# Side-chain replacements in a minibinder against METTL6

A surface crowded with positive charges, yet interrupted by aromatic rings, asks a binder to balance charge pairing, hydrogen bonding and nonpolar contact within a small area. The site considered here, on the tRNA N(3)-cytidine methyltransferase METTL6 of jawed vertebrates, is such a surface, and the binder is a 63-residue miniprotein. All structures and effects on binding come from computational prediction, and none is measured.

Target sequence: MASFQRKGLQARILSTEEEEKLKRDQALVSAFKQQKLEKEAQKNWDLFYKRNSTNFFKDRHWTTREFEELRSCREYEGQKLTLLEAGCGVGNCLFPLLEEDLNLFAYACDFSPRAVDYVKQHPLYNAERCKVFQCDLTRDDLLDHVPPESVDAVTLIFVLSAVHPEKMRLVLLNVYKVLKPGRSVLFRDYGLNDHAMLRFKAGSKLGENFYVRQDGTRSYFFTDEFLAQLFVDAGYEEVVNEYVFRETVNKKEGLCVPRVFLQSKFRKPPKDPAPTSDSASL

Starting binder sequence: MELTYEELLKMSYDELKDYFKKHGINPFKDIEDMREFLKERPGFTKEDFIDFMLDQYDFKYFR

In silico complex, binder last:
């Protein structure tokens, strides 16, 4: 895991060569094929999990470092935390958190039935500590599985980028229903001009900042402005919204891998206090 | 990872599979599974295969 990250408020600046590459290949995937990719999004991700299983994914331990809401704190000994991990995959973020915090209860969901099955089979899966369920956050109602306003935090980590940009608002509205007032969505995903964005070839572009991979899965690359507008329009308040830059340089390999992410926190507004009898007197 | 993209392009598919397996990326059950994957995708270049494998590496190590 990279031990050093840099944060900033501006997107990565491209070299002239990188700019010219992006400008050359503007043709979009046909509307017919785009509709097929949308219809098959669950299938393509389910095939991804079939091919990769749980044996090839590295667990994520960085979330408690990056998000204080997820930390087990001695001042809060015995205090319970209820988490929703939206788009849990096979549990690479989920299970490190459950292992590190014995007072954590987690809801977890993914629209891939195979990913959900892998979570249920995980040695640390325990129904007293975690409820995993299949859910397409753009179509299914989280309230069928999670009580309204019941979770202390929601993680959206490398999930929203896999959703069509026109449906991302539906995810955020769905999550809004189960998040407690005053609590936050904890976000990390691909940022504009990430190395992965620059690897796409002619014929891979679905729209602005939106591409299809070789296996039919899709990836959106966020600007901070687009992300902020998306959350604010869904009723959230911006708390933190910044680029994270990681760069792997190996002089012997000659490969420079400039990684760009957004790491953000957006809060569901606190409830207003009820009016007093004094305010009702006019 | 040790090799450049240009060095990866010079490797055979079997060599690429072994290289990525050394780095913890093994999305195929066996060599026949990999060959079936490639047969299902006519026009899939070696660059496309390397990009697919790098996507797997990204999912494992950089997310």
């Amino acid at each position: 895991m990279a031990s050093f990250q840099r944060k900033g408020l501006q997107a990565r600046i491209l070299s002239t060569e990188e700019e010219e590459k992006l400008k050359r290949d503007q043709a979009l995937v046909s509307a017919f094929k785009q509709q097929k990719l949308e219809k098959e999004a669950q299938k393509n991700w389910d095939l991804f999990y079939k091919r990769n299983s749980t044996n090839f994914f590295k667990d994520r331990h960085w979330t408690t470092r990056e998000f204080e809401e997820l930390r087990s704190c001695r001042e809060y000994e015995g205090q319970k935390l209820t988490l929703l991990e939206a788009g849990c995959g096979v549990g690479n973020c989920l299970f490190p958190l459950l292992e590190e915090d014995l007072n954590l209860f987690a809801y977890a969901c993914d629209f891939s039935p195979r990913a959900v099955d892998y979570v249920k089979q995980h040695p640390l899966y325990n129904a007293e500590r975690c409820k995993v369920f299949q859910c397409d956050l753009t179509r299914d109602d989280l309230l069928d599985h999670v009580p309204p306003e019941s979770v202390d935090a929601v993680t959206l980590i490398f999930v929203l980028s896999a959703v069509h940009p026109e449906k991302m608002r539906l995810v955020l509205l769905n999550v809004y229903k189960v998040l407690k007032p005053g609590r936050s969505v904890l976000f990390r995903d691909y940022g504009l001009n990430d190395h992965a964005m620059l690897r796409f070839k002619a014929g891979s572009k679905l729209g602005e900042n939106f591409y299809v991979r070789q296996d039919g899965t899709r990836s959106y690359f966020f600007t901070d402005e687009f992300l902020a507008q998306l959350f604010v329009d869904a009723g959230y308040e911006e708390v933190v919204n910044e680029y994270v830059f990681r760069e792997t340089v190996n002089k012997k390999e000659g490969l420079c891998v400039p990684r760009v992410f957004l790491q953000s926190k957006f809060r569901k507004p606190p409830k207003d206090p009820a009016p007093t009898s004094d305010s009702a007197s006019l | 990872m040790e090799l450049t993209y240009e060095e990866l392009l010079k490797m055979s598919y079997d060599e690429l599979k072994d290289y990525f397996k050394k780095h913890g990326i093994n999305p195929f059950k066996d060599i026949e599974d990999m060959r079936e994957f490639l047969k299902e995708r006519p026009g899939f270049t070696k660059e496309d295969f390397i990009d697919f494998m790098l996507d797997q590496y990204d999912f494992k190590y950089f997310r």

The starting design engages the target mainly through its fourth helix and the short tail that follows. Binder F59 lies among target W45, F48 and F57, binder F52 meets target Q214 and D215, and binder D55 pairs with target R199. Each mutant is made from the best design so far and compared with it.

## D to Q at position 55

Replacing D with Q at position 55, in helix 4, is predicted to be helpful. The aspartate forms a salt bridge with target R199 and touches R213. Glutamine gives up the bridge, keeps the R213 contact and hydrogen-bonds to the backbone of target Q214, plausibly because it is longer and can donate a hydrogen bond.

Binder D58 also gains contacts with target A196 and R259, while binder F28 and D33 lose theirs with target R51. This mutant becomes the best design so far, and Q55 is carried forward.

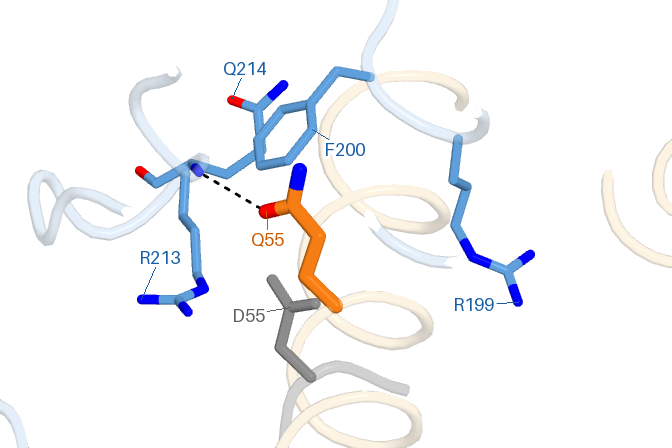
D to Q at binder position 55, with the old side chain in gray, the new one in orange and target R199, F200, R213 and Q214 in blue. The close-ups each come from a single predicted structure, whose polar contacts are dashed; a bond that most other predictions lack is treated as absent in the text.

## D to N at position 58

D to N at position 58, in helix 4, is predicted to be very harmful. The aspartate rests against target A196, forms a salt bridge with R199 and hydrogen-bonds through its backbone to R259. With asparagine, the binder cannot be placed reliably on the target. The two side chains are nearly the same size, which suggests that the negative charge is what matters.

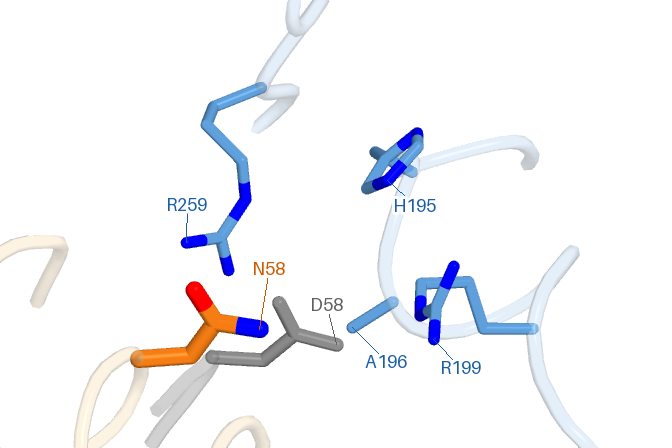
D to N at binder position 58, with target H195, A196, R199 and R259.

## F to Q at position 52

The change from F to Q at position 52, also in helix 4, is predicted to be strongly harmful. The ring lies against target Q214 and D215, whereas glutamine reaches only Q214. The binder settles differently, Q55 loses its hold on target R213 and Q214, and binder P27 leaves target R51. A broad, rigid ring may be needed to seat this part of the helix.

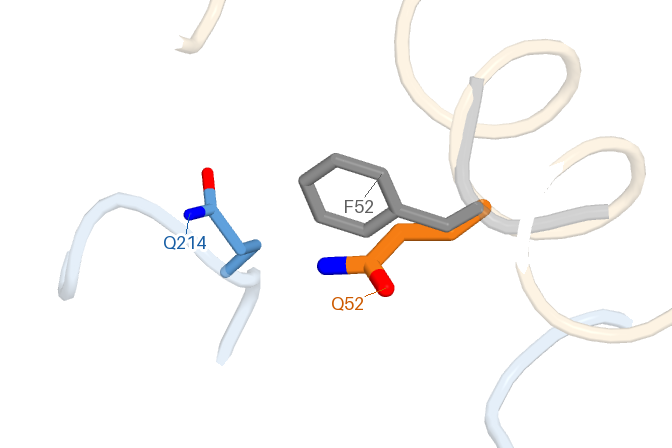
F to Q at binder position 52 beside target Q214, with the old binder superimposed on the new pose.

## F to M at position 44 and F to Y at position 59

Together, F to M at position 44 and F to Y at position 59 are predicted to be harmless, leaving binding about unchanged. At loop position 44, methionine only grazes target Q214, which the phenylalanine contacts. In helix 4, Y59 keeps the old ring's contacts with target W45, F48, F56, F57 and R213, and adds Y190. This aromatic patch seems able to accommodate a hydroxyl, although opposing effects could cancel. Neither replacement is kept.

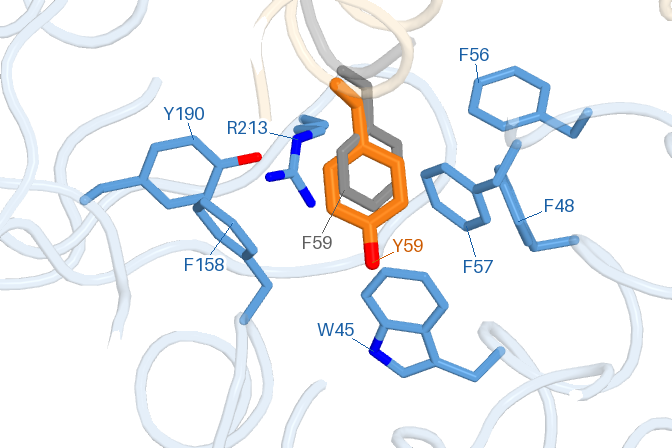
F to Y at binder position 59, with target W45, F48, F56, F57, Y190 and R213.

## Y to R at position 57

A very harmful effect is predicted for Y to R at position 57, in helix 4. The tyrosine has no consistent contact with the target. Arginine touches target L255 but brings a positive charge near target R199, and binder P27 loses contact with target R51. Repulsion beside the salt bridge made by binder D58 is a likely cause, though the tyrosine may also support the binder's fold.

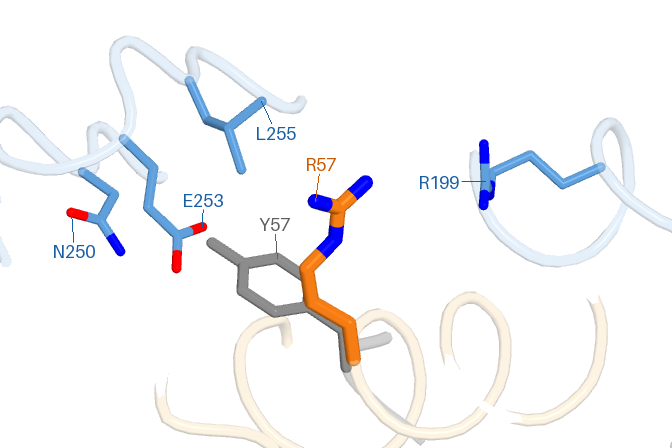
Y to R at binder position 57, with target R199, N250, E253 and L255.

## R to S at position 41

R to S at loop position 41 is predicted to be highly harmful. The arginine sits near target R51, an apparently unfavorable pairing, and serine makes no lasting target contact. Elsewhere, the salt bridge between binder D51 and target K201 disappears. The local contacts do not explain so large a loss, and the arginine may have a structural role within the binder.

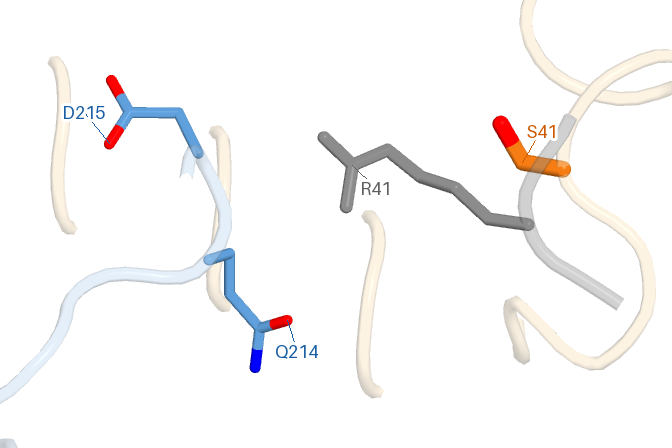
R to S at binder position 41, with target Q214 and D215.

## F to V at position 37 and F to Y at position 59

Combining F to V at position 37 with F to Y at position 59 is predicted to be severely harmful. Beforehand, F37 in helix 3 leans on target R51 and F59 occupies the aromatic patch. Afterward, no dependable binding arrangement emerges. Since Y59 is tolerated alongside M44, suspicion falls on valine, which is smaller and less suited to helices, but it is not tested alone.

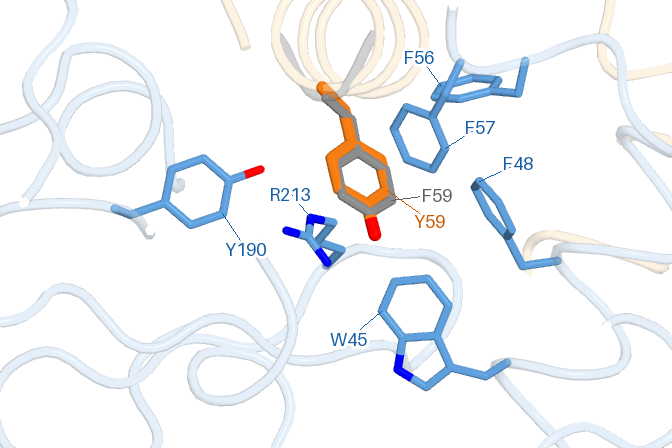
F to Y at binder position 59, with target W45, F48, F56, F57, Y190 and R213.

## F to L at position 44 and F to Y at position 52

The mutant with F to L at position 44 and F to Y at position 52 is predicted to suffer a harmful effect. Leucine retains the contact with target Q214, and tyrosine preserves those with Q214 and D215 while adding a hydrogen bond to D215. Nearby, however, binder L54 loses target R199, and binder Q55 trades target R213 for R199. This rearrangement may outweigh the new bond, and it cannot be assigned to either replacement.

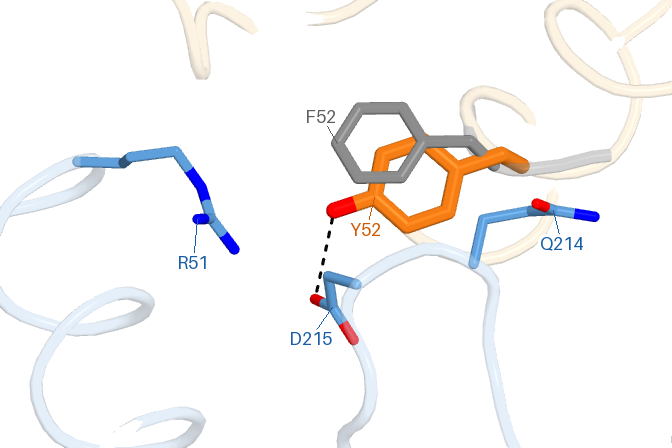
F to Y at binder position 52, with target R51, Q214 and D215.

## F to Q at position 37 and F to Y at position 62

F to Q at position 37, paired with F to Y at position 62, is predicted to be harmful. Glutamine still touches target R51, but lacks a flat face to lay against the arginine. In the tail, F62 contacts target T248 and R259, while tyrosine keeps only R259. Either change could be responsible, and new contacts from binder F28 to target R51 and binder L38 to target D215 evidently do not compensate.

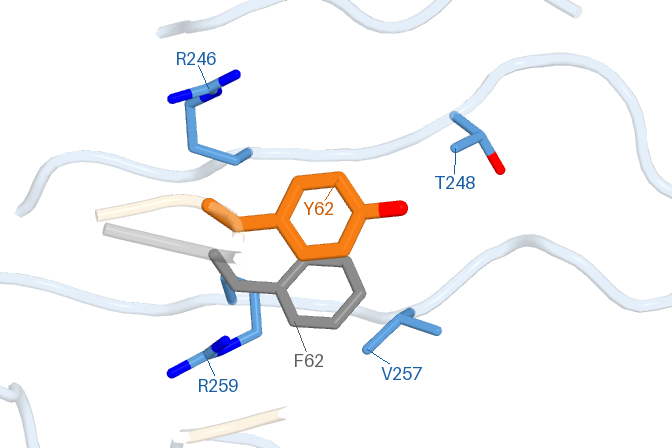
F to Y at binder position 62, with target R246, T248, V257 and R259.

## L to E at position 3

L to E at position 3 is predicted to be harmless, with no appreciable gain or loss. Neither side chain in this N-terminal loop engages the target consistently, so the added negative charge apparently finds no partner. The leucine stays.

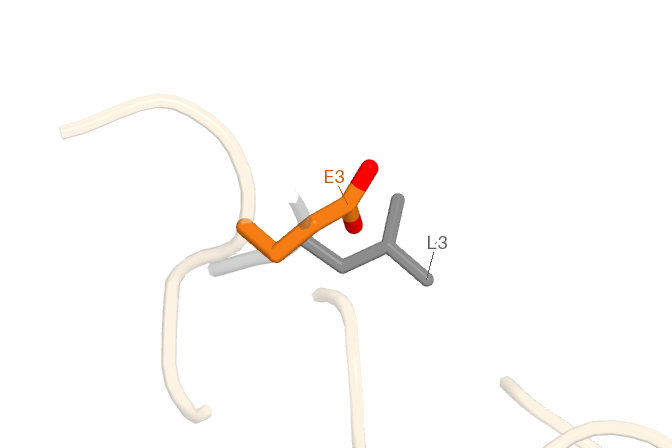
L to E at binder position 3, with no target residue near enough to be drawn.

## F to S at position 44

On its own, F to S at position 44 is predicted to be harmful. The ring touches target Q214, and the much smaller serine does not maintain any target contact. Because methionine is tolerated alongside Y59 while hardly reaching Q214, nonpolar bulk in this loop may matter more than the contact itself.

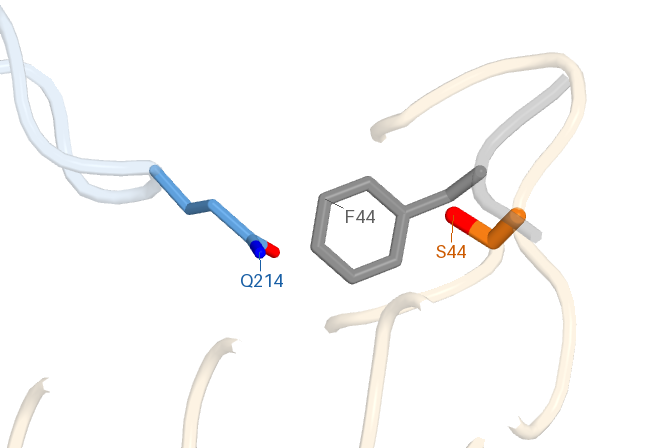
F to S at binder position 44, with target Q214.

## F to L at position 44 and K to Y at position 60

Making both F to L at position 44 and K to Y at position 60 is predicted to be very harmful. Leucine again preserves the contact with target Q214. At the end of helix 4, lysine touches target F56, and tyrosine extends this to F57. Binder Q55, however, loses its hydrogen bond to the target Q214 backbone and now meets R199 and F200.

The added ring may nudge the helix out of position. Yet both mutants containing L44 fare poorly, so the tyrosine cannot be singled out.

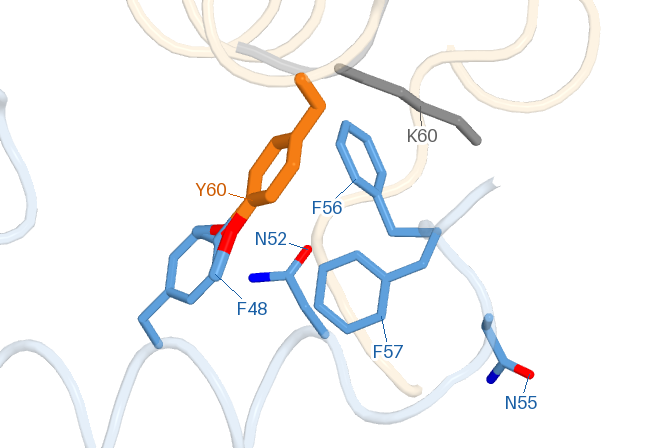
K to Y at binder position 60, with target F48, N52, N55, F56 and F57.

## F to Y at position 52 and F to N at position 62

Jointly, F to Y at position 52 and F to N at position 62 are predicted to be helpful. Y52 covers target Q214 and D215 as phenylalanine does, this time without a hydrogen bond. N62 keeps the contact with target R259 and gives up T248.

The visible gains are elsewhere, at target R51, which acquires a hydrogen bond to the backbone of binder P27, contact with binder F28 and a salt bridge with binder D33. These may explain the improvement, but neither replacement is isolated. Both are carried into the new best design so far.

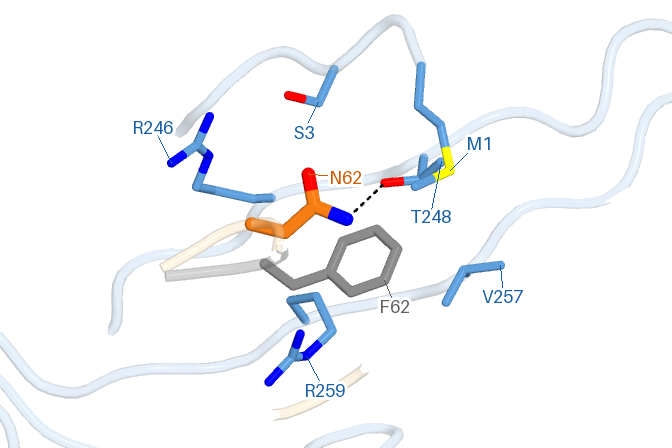
F to N at binder position 62, with target R246, T248, V257 and R259.

## D to Y at position 58

The prediction for D to Y at position 58 is strongly harmful. Tyrosine touches target H195, R199 and V257 and retains the backbone hydrogen bond to R259, but the salt bridge with R199 and the contact with A196 are gone. Binder L54 and Q55 lose contacts as well. As with asparagine, the result points to a need for negative charge, for which extra surface seems no substitute.

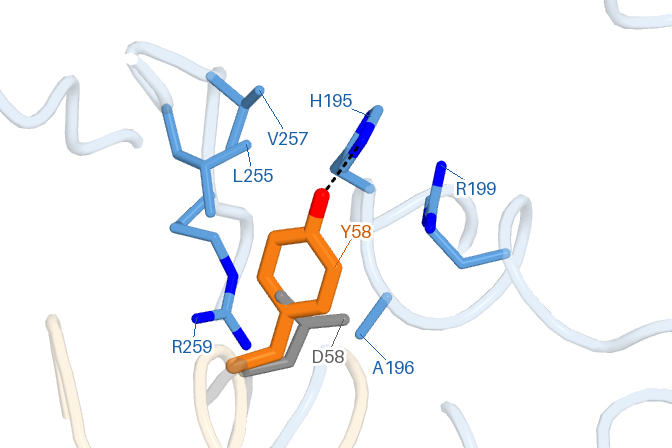
D to Y at binder position 58, with target H195, A196, R199, L255, V257 and R259.

## R to Y at position 63

At the C terminus, R to Y at position 63 is predicted to be helpful. The arginine contacts target F57, F158 and F261 and hydrogen-bonds to Y190, but lies near the positive charge of target R60. Tyrosine instead rests against target W62 and R246, with a backbone hydrogen bond to R246.

Binder N62 leaves target R259, hydrogen-bonds to target R60 and touches F158. Relief of repulsion and a better-fitting tail probably both contribute. Y63 is kept.

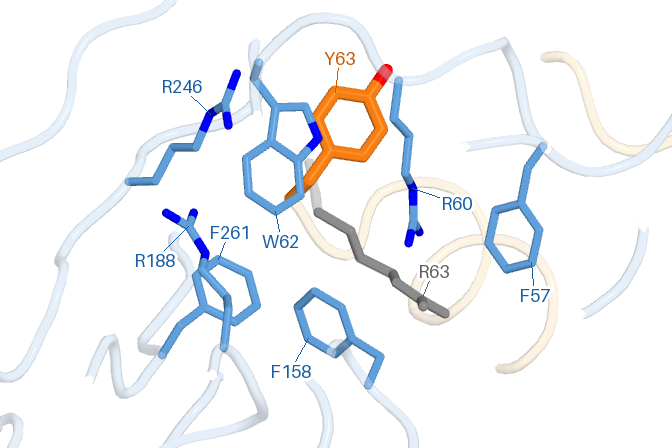
R to Y at binder position 63, with target F57, R60, W62, F158, R246 and F261.

## The resulting design

The best design overall carries Y52, Q55, N62 and Y63. It is predicted to bind far better than the starting design, and its interface is modelled with confidence.

Final binder sequence: MELTYEELLKMSYDELKDYFKKHGINPFKDIEDMREFLKERPGFTKEDFIDYMLQQYDFKYNY

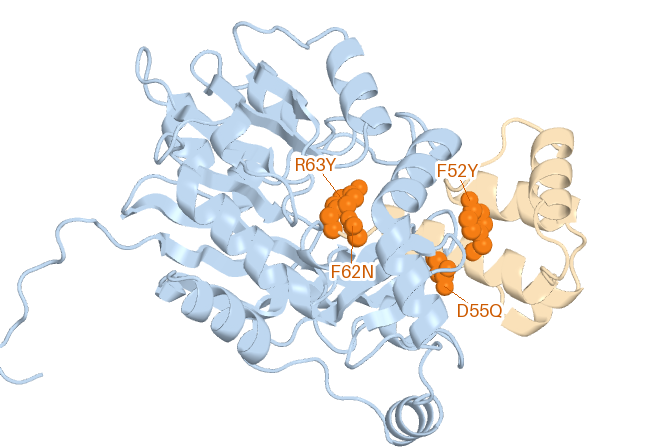
The final complex, with the target in pale blue, the binder in pale orange and the side chains that differ from the start as orange spheres.

## What this target asks of a binder

The predictions favor an interface built on helix 4. Binder position 58 calls for an acid facing target R199, and position 55 for a neutral amide that reaches the backbone of target Q214. Aromatic rings suit position 52, over target Q214 and D215, and position 59, among target W45, F48, F56 and F57.

In the tail, the favored combination is a small polar residue at position 62, near target R60 and Y190, and tyrosine at position 63, against target W62 and R246. Binder P27, F28 and D33 supply a further hold on target R51, and binder D51 pairs with target K201.

The predictions disfavor neutralizing position 58, removing the ring at position 52 and placing arginine at position 57 or 63, near the target's own arginines. They also favor retaining binder R41, bulk at position 44 and, less certainly, F37, even though these make no notable target contact in the final model. Added contacts are a poor guide by themselves, particularly when they come at the expense of those made by binder Q55 and D58.